Mutating an antibody Fv against arsenate reductase

The target was arsenate reductase from Pseudomonadota: MYILYGIKNCDSVKKARSWLDKHALAYQFHDFRVDGLDRELVQTFMIKGDWEVLLNKRSTSWRQLDDTQKTDLNAEKAAALLLANPTLVKRPVLDAGENFFIGFNAETYQTLL

The starting Fv, numbered sequentially along each chain, was: VH: QVQLVESGGGVVQPGRSLRLSCAASGFTFSDYSMHWVRQAPGKGLEWVALIVYIAGWQYYADSVKGRFTISRDNSKNTVYLQVNTLRAEDTALYYCARSPKQEPGKFRGYLAYWGQGTLVTVSS VL: QSVLTQPPSVSAAPGQMVTISCSGSSSILRLYYVSWYQHLPGTAPKLLIYDNNKRPSGIPDRFSGSKSGTSVTLGITGLQTGDEADYYCGTNEERPIRLVFGGGTKLTVL

All structures and binding changes here were predicted by computation, and none was measured.

The first candidate, VH W57T, was a large predicted regression from the starting baseline. Trp57 in CDR-H2 had rested against target Gln43, Met46, Ile47 and Ala79, a mostly nonpolar helical patch. With threonine there, the Fv could not be placed reliably on the target, probably because such a small side chain left too much of that patch uncovered.

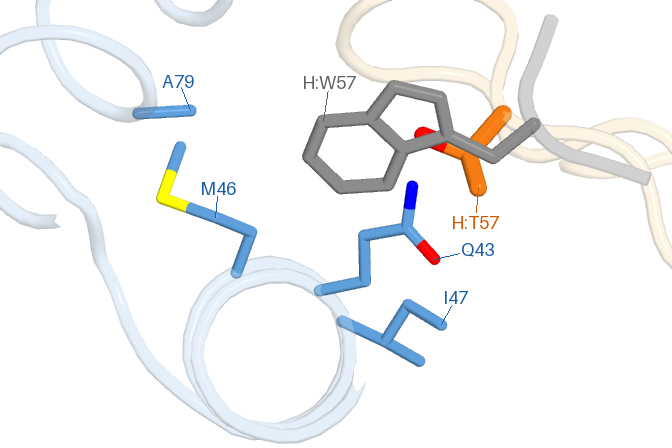
VH W57T, with the old side chain in gray, the new one in orange, and target Gln43, Met46, Ile47 and Ala79 in blue. Here and below, any dashes link polar atoms that lie close in one sampled model; the description keeps to bonds found in a majority of the models.

My reading of the prediction for VL R95H was that it left binding about unchanged, so the baseline stayed. Arg95 in CDR-L3 had formed a salt bridge with target Asp38 and leaned on Leu41, whereas histidine only grazed Glu40. Meanwhile VL Leu31 reached target Ala96, and VL Tyr32 hydrogen-bonded to target Lys48. Either those gains compensated or the salt bridge was worth little.

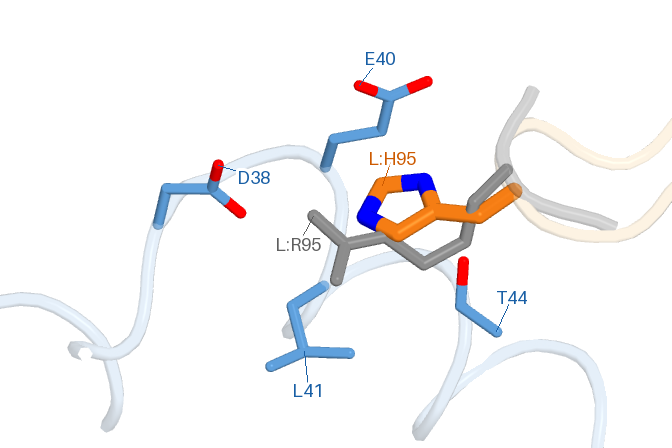
VL R95H near target Asp38, Glu40, Leu41 and Thr44.

After VH W57R/R108V, the Fv was expected to bind far more loosely, and no dependable complex emerged. Arg108 in CDR-H3 had made no consistent target contact, so I suspected the exchange of Trp57's aromatic ring for a charge beside target Met46 and Ile47. Neither mutation was tried alone, though.

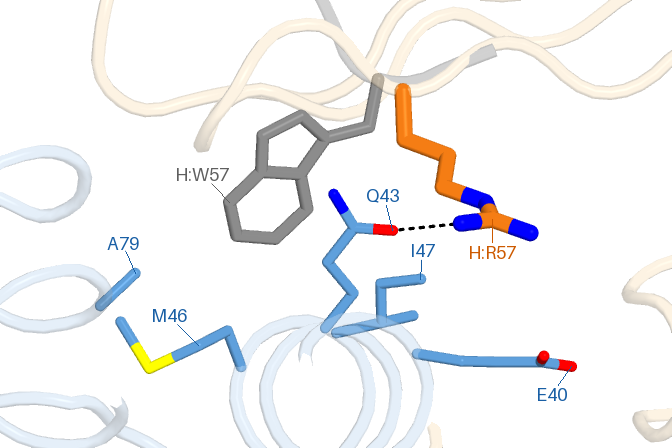
VH W57R with target Glu40, Gln43, Met46, Ile47 and Ala79.

The modelled interface after VH E103L was about as stable as before, and the mutation was not kept. Glu103 in CDR-H3 had only brushed target Lys48, and leucine found no lasting partner. Nearby contacts shifted both ways: VH Gly105 lost its backbone hydrogen bond to target Phe100, for example, while VL Tyr33 gained a hydrogen bond to target Glu98. Position 103 itself seemed peripheral.

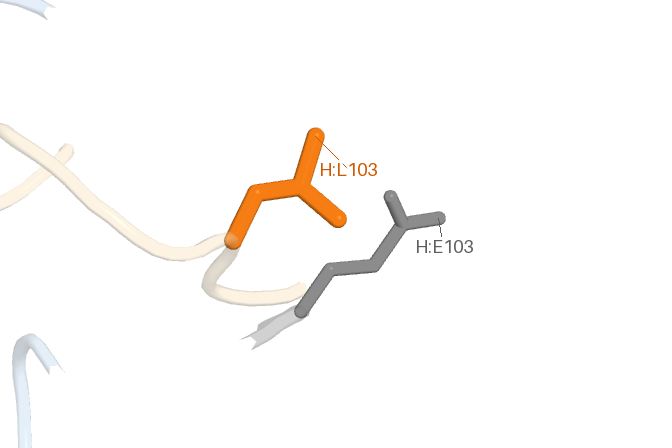
VH E103L, with no target residue near enough to draw.

The VH F107Q/VL R95D candidate showed weaker predicted binding than the baseline. In CDR-H3, Gln107 retained the backbone hydrogen bond with target Glu98 and lay against Lys48 and Glu98, but gave up phenylalanine's contact with Ile47. VL Asp95 lost the salt bridge to target Asp38 and the contact with Leu41. Reduced hydrophobic burial, a new negative charge near an acidic surface, or both could have been responsible.

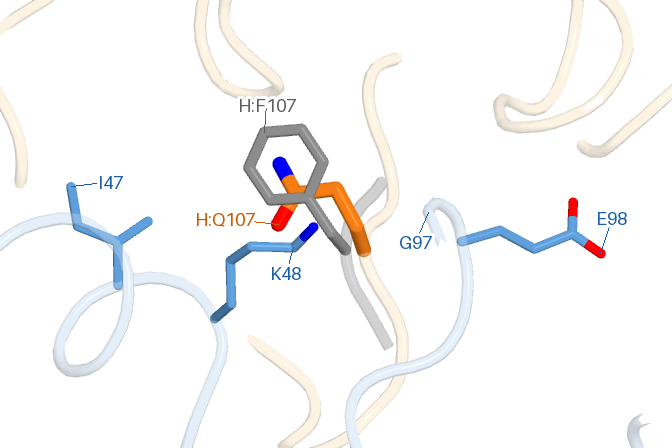
VH F107Q beside target Ile47, Lys48, Gly97 and Glu98.

When VH A55L was applied, computed binding strengthened, and this became the baseline. Ala55 in CDR-H2 had touched only target Glu76, while leucine reached Ala75 as well. The longer nonpolar side chain presumably covered that helix better, outweighing the contacts lost between VH Ile54 and target Ile47 and between VL Arg95 and target Leu41.

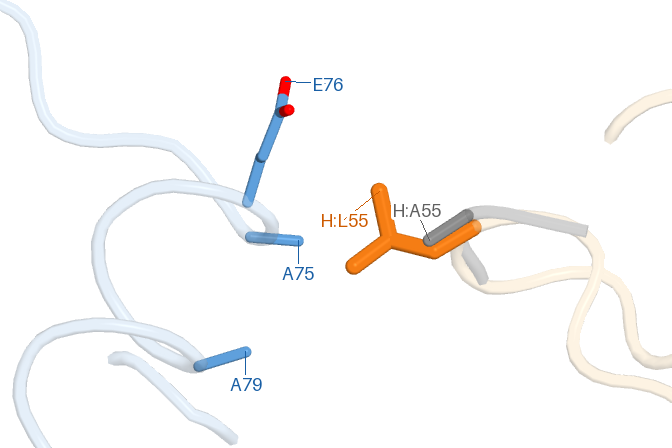
VH A55L with target Ala75, Glu76 and Ala79.

VH P104N/G105W came out as a large predicted regression from the new baseline, with no trustworthy binding arrangement. In CDR-H3, Pro104 had sat against target Asp50, and Gly105 had made backbone hydrogen bonds with target Lys48 and Phe100. Such a close approach probably left little room for tryptophan, although removing proline could also have loosened the loop.

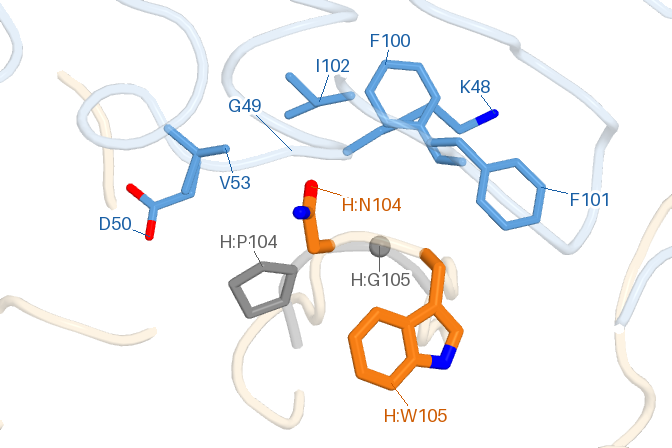
VH P104N/G105W among target residues including Lys48, Asp50 and Phe100.

My guess from the model was that VH W57F/Q102A left binding much the same, and it was not carried forward. Phe57 covered target Gln43, Met46 and Ile47 as tryptophan had, suggesting that a smaller ring could do the job. Ala102 in CDR-H3 lacked glutamine's hydrogen bond to the backbone of target Ile47. VH Tyr59 also lost its bond to target Gln43, while VH Ile54 recovered contact with target Ile47.

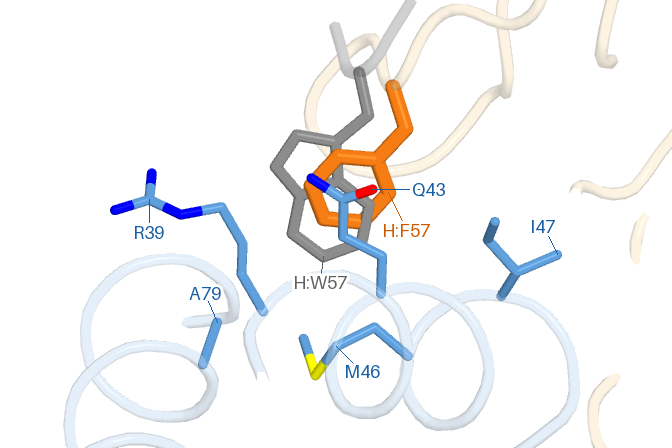
VH W57F with target Arg39, Gln43, Met46, Ile47 and Ala79.

After VH L55E, the Fv was predicted to bind much more loosely. Where leucine had covered target Ala75 and Glu76, glutamate hardly reached Glu76, and VH Gln102 lost its bond to the target backbone. The likely problem was that a nonpolar contact had been replaced by a carboxylate facing another carboxylate.

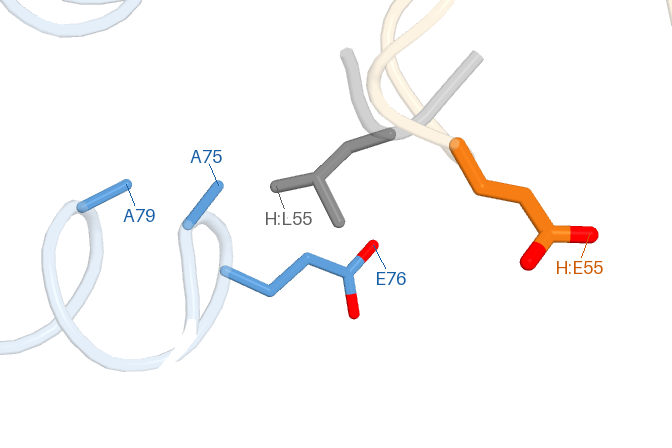
VH L55E near target Ala75, Glu76 and Ala79.

The computed interface after VH W57N was less stable than the baseline's. Asparagine hydrogen-bonded to target Arg39 and Gln43 but left Met46 and Ile47. Its neighbours shifted too, with VH Leu55 coming off target Glu76 and VH Tyr59 off target Ile47. The new polar bonds apparently did not repay the lost hydrophobic packing.

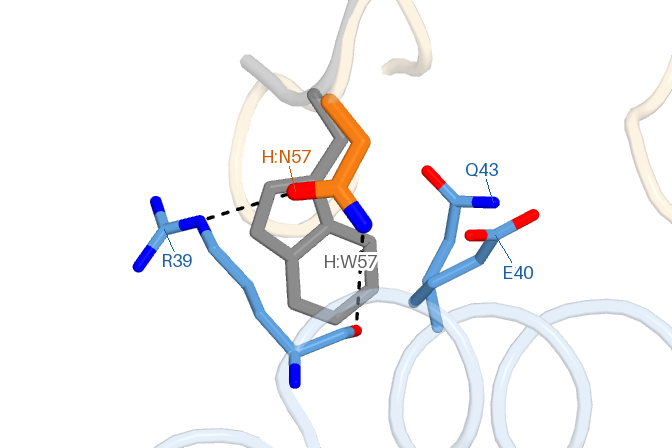
VH W57N, with the old binder overlaid on the new pose, beside target Arg39, Glu40 and Gln43.

The VH L55V candidate was expected to show weaker binding than the baseline. Valine still touched target Ala75 and Glu76, but adjacent VH Ile54 lost target Met46 and Ala75, and VL Leu31 lost target Met1. A shorter, beta-branched side chain may have seated the loop differently, so being hydrophobic did not seem sufficient here.

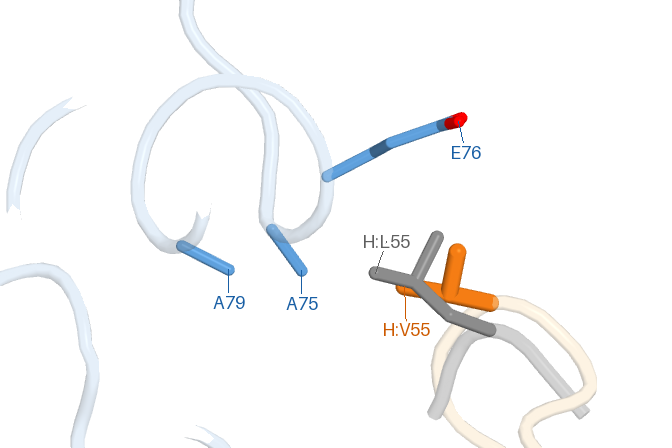
VH L55V beside target Ala75, Glu76 and Ala79.

When VH L55F/VL Y32K was applied, predicted binding weakened sharply, and the model settled on no convincing complex. VH Leu55 had fitted against target Ala75 and Glu76, and Tyr32 in CDR-L1 against target Gly97 and Glu98. Phenylalanine may have been too bulky, or lysine a poor substitute for a flat ring, but the two effects could not be separated.

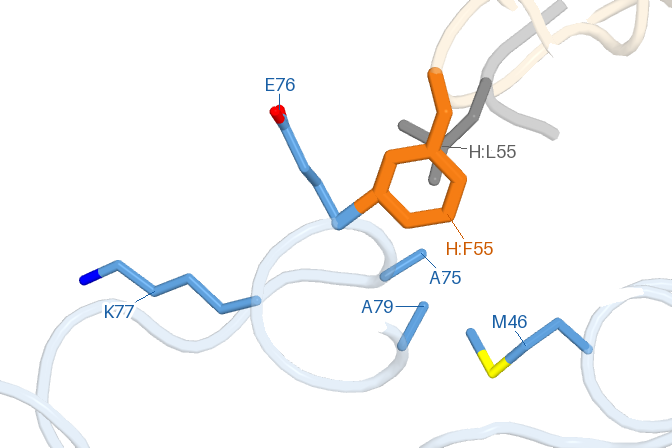
VH L55F with target Met46, Ala75, Glu76, Lys77 and Ala79.

VH G105V/VL I97V was a large computed step down from the baseline. VH Val105 kept the backbone hydrogen bond with target Phe100 but lost the one with Lys48, and VH Gln102 lost its bond to target Ile47. In CDR-L3, Val97 still touched target Ile47 as isoleucine had. That pointed, without proof, to a need for glycine's small size and backbone freedom at VH 105.

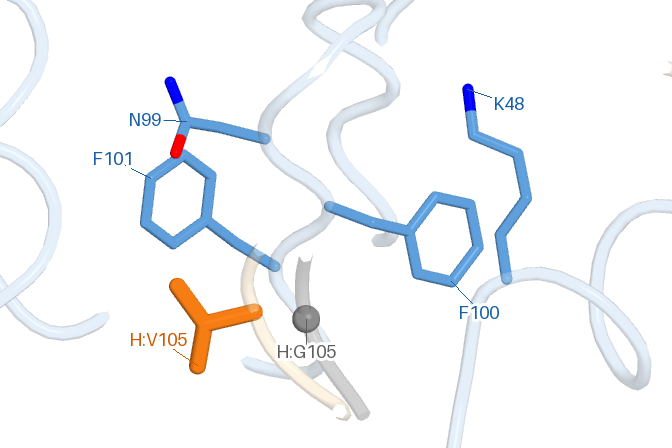
VH G105V near target Lys48, Asn99, Phe100 and Phe101.

My reading of VH W57F/P100E was that it strengthened predicted binding, and both mutations joined Leu55 in the baseline. Phe57 again preserved the packing against target Gln43, Met46 and Ile47, while neither proline nor glutamate at CDR-H3 position 100 consistently touched the target. VH Ile54 regained target Ile47, and VH Tyr59 and Gln102 lost their hydrogen bonds. These changes closely resembled those of the neutral W57F/Q102A, so the contacts did not explain the gain.

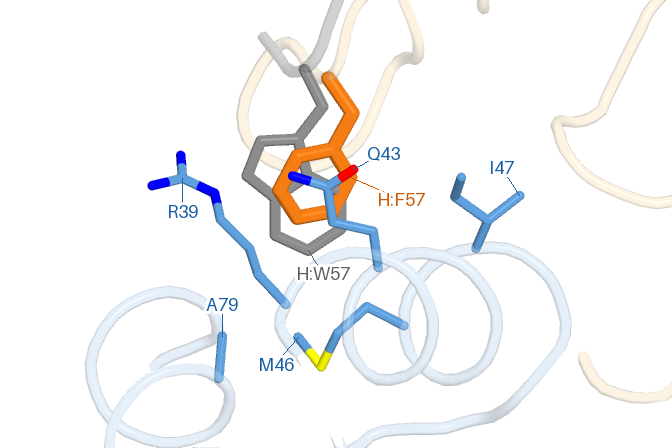
VH W57F beside target Arg39, Gln43, Met46, Ile47 and Ala79.

After VL L31S/Y33S, the Fv was expected to bind tighter, and the pair was kept. In CDR-L1, Ser31 traded leucine's packing against target Met1, Tyr2 and Gly97 for a hydrogen bond to the Met1 backbone. Ser33 replaced tyrosine's packing against target Glu98 with a hydrogen bond, and both positions retained their backbone bonds to that residue. Small hydroxyl side chains plausibly suited these polar groups, though neither serine was tested separately.

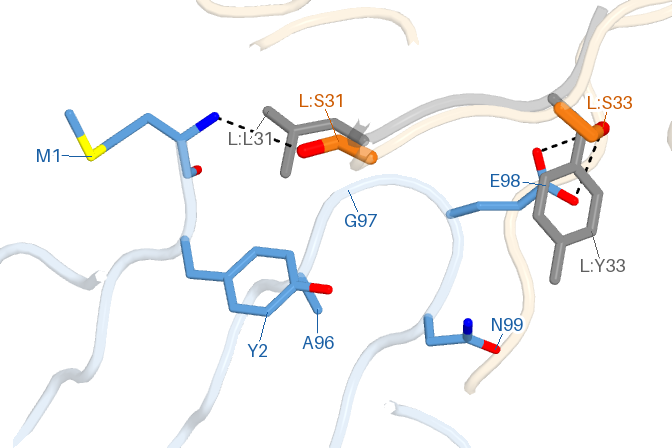
VL L31S/Y33S with target Met1, Tyr2, Ala96, Gly97, Glu98 and Asn99.

The best design carried VH A55L/W57F/P100E and VL L31S/Y33S, and was predicted to bind far better than the start, with a confidently modelled interface: VH: QVQLVESGGGVVQPGRSLRLSCAASGFTFSDYSMHWVRQAPGKGLEWVALIVYILGFQYYADSVKGRFTISRDNSKNTVYLQVNTLRAEDTALYYCARSEKQEPGKFRGYLAYWGQGTLVTVSS VL: QSVLTQPPSVSAAPGQMVTISCSGSSSILRSYSVSWYQHLPGTAPKLLIYDNNKRPSGIPDRFSGSKSGTSVTLGITGLQTGDEADYYCGTNEERPIRLVFGGGTKLTVL

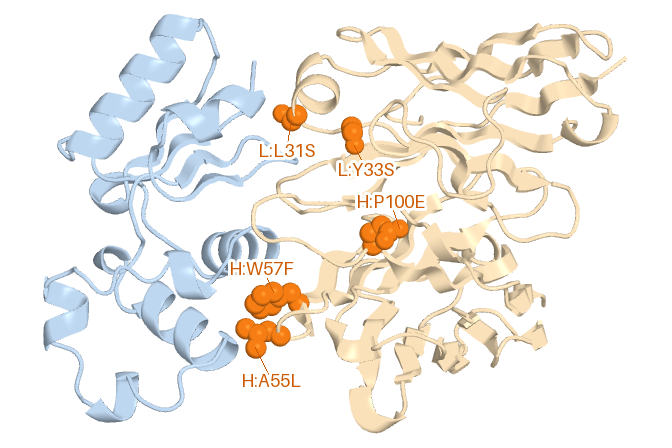
The whole final complex, with the target in pale blue, the binder in pale orange and side chains that differ from the start as orange spheres.

Overall, the predictions favored nonpolar cover for the target's helices and hydrogen bonding along its Glu98 loop. Target Ile47 was the hub, surrounded by VH Val52, Ile54, Phe57, Tyr59 and Phe107 and by VL Ile97. The preferred side chains were an aromatic ring at VH 57, leucine at VH 55 against target Ala75 and Glu76, and the serine pair at VL 31 and 33. Paired mutations also suggested keeping VH Pro104, Gly105 and Phe107 and VL Tyr32, while the role of VH Glu100 remained unclear.

The predictions argued against small polar residues at VH 57 and against valine or, especially, glutamate at VH 55. Less certainly, because each came with a second mutation, they also disfavored arginine at VH 57, phenylalanine at VH 55, aspartate at VL 95 and added bulk at VH 105.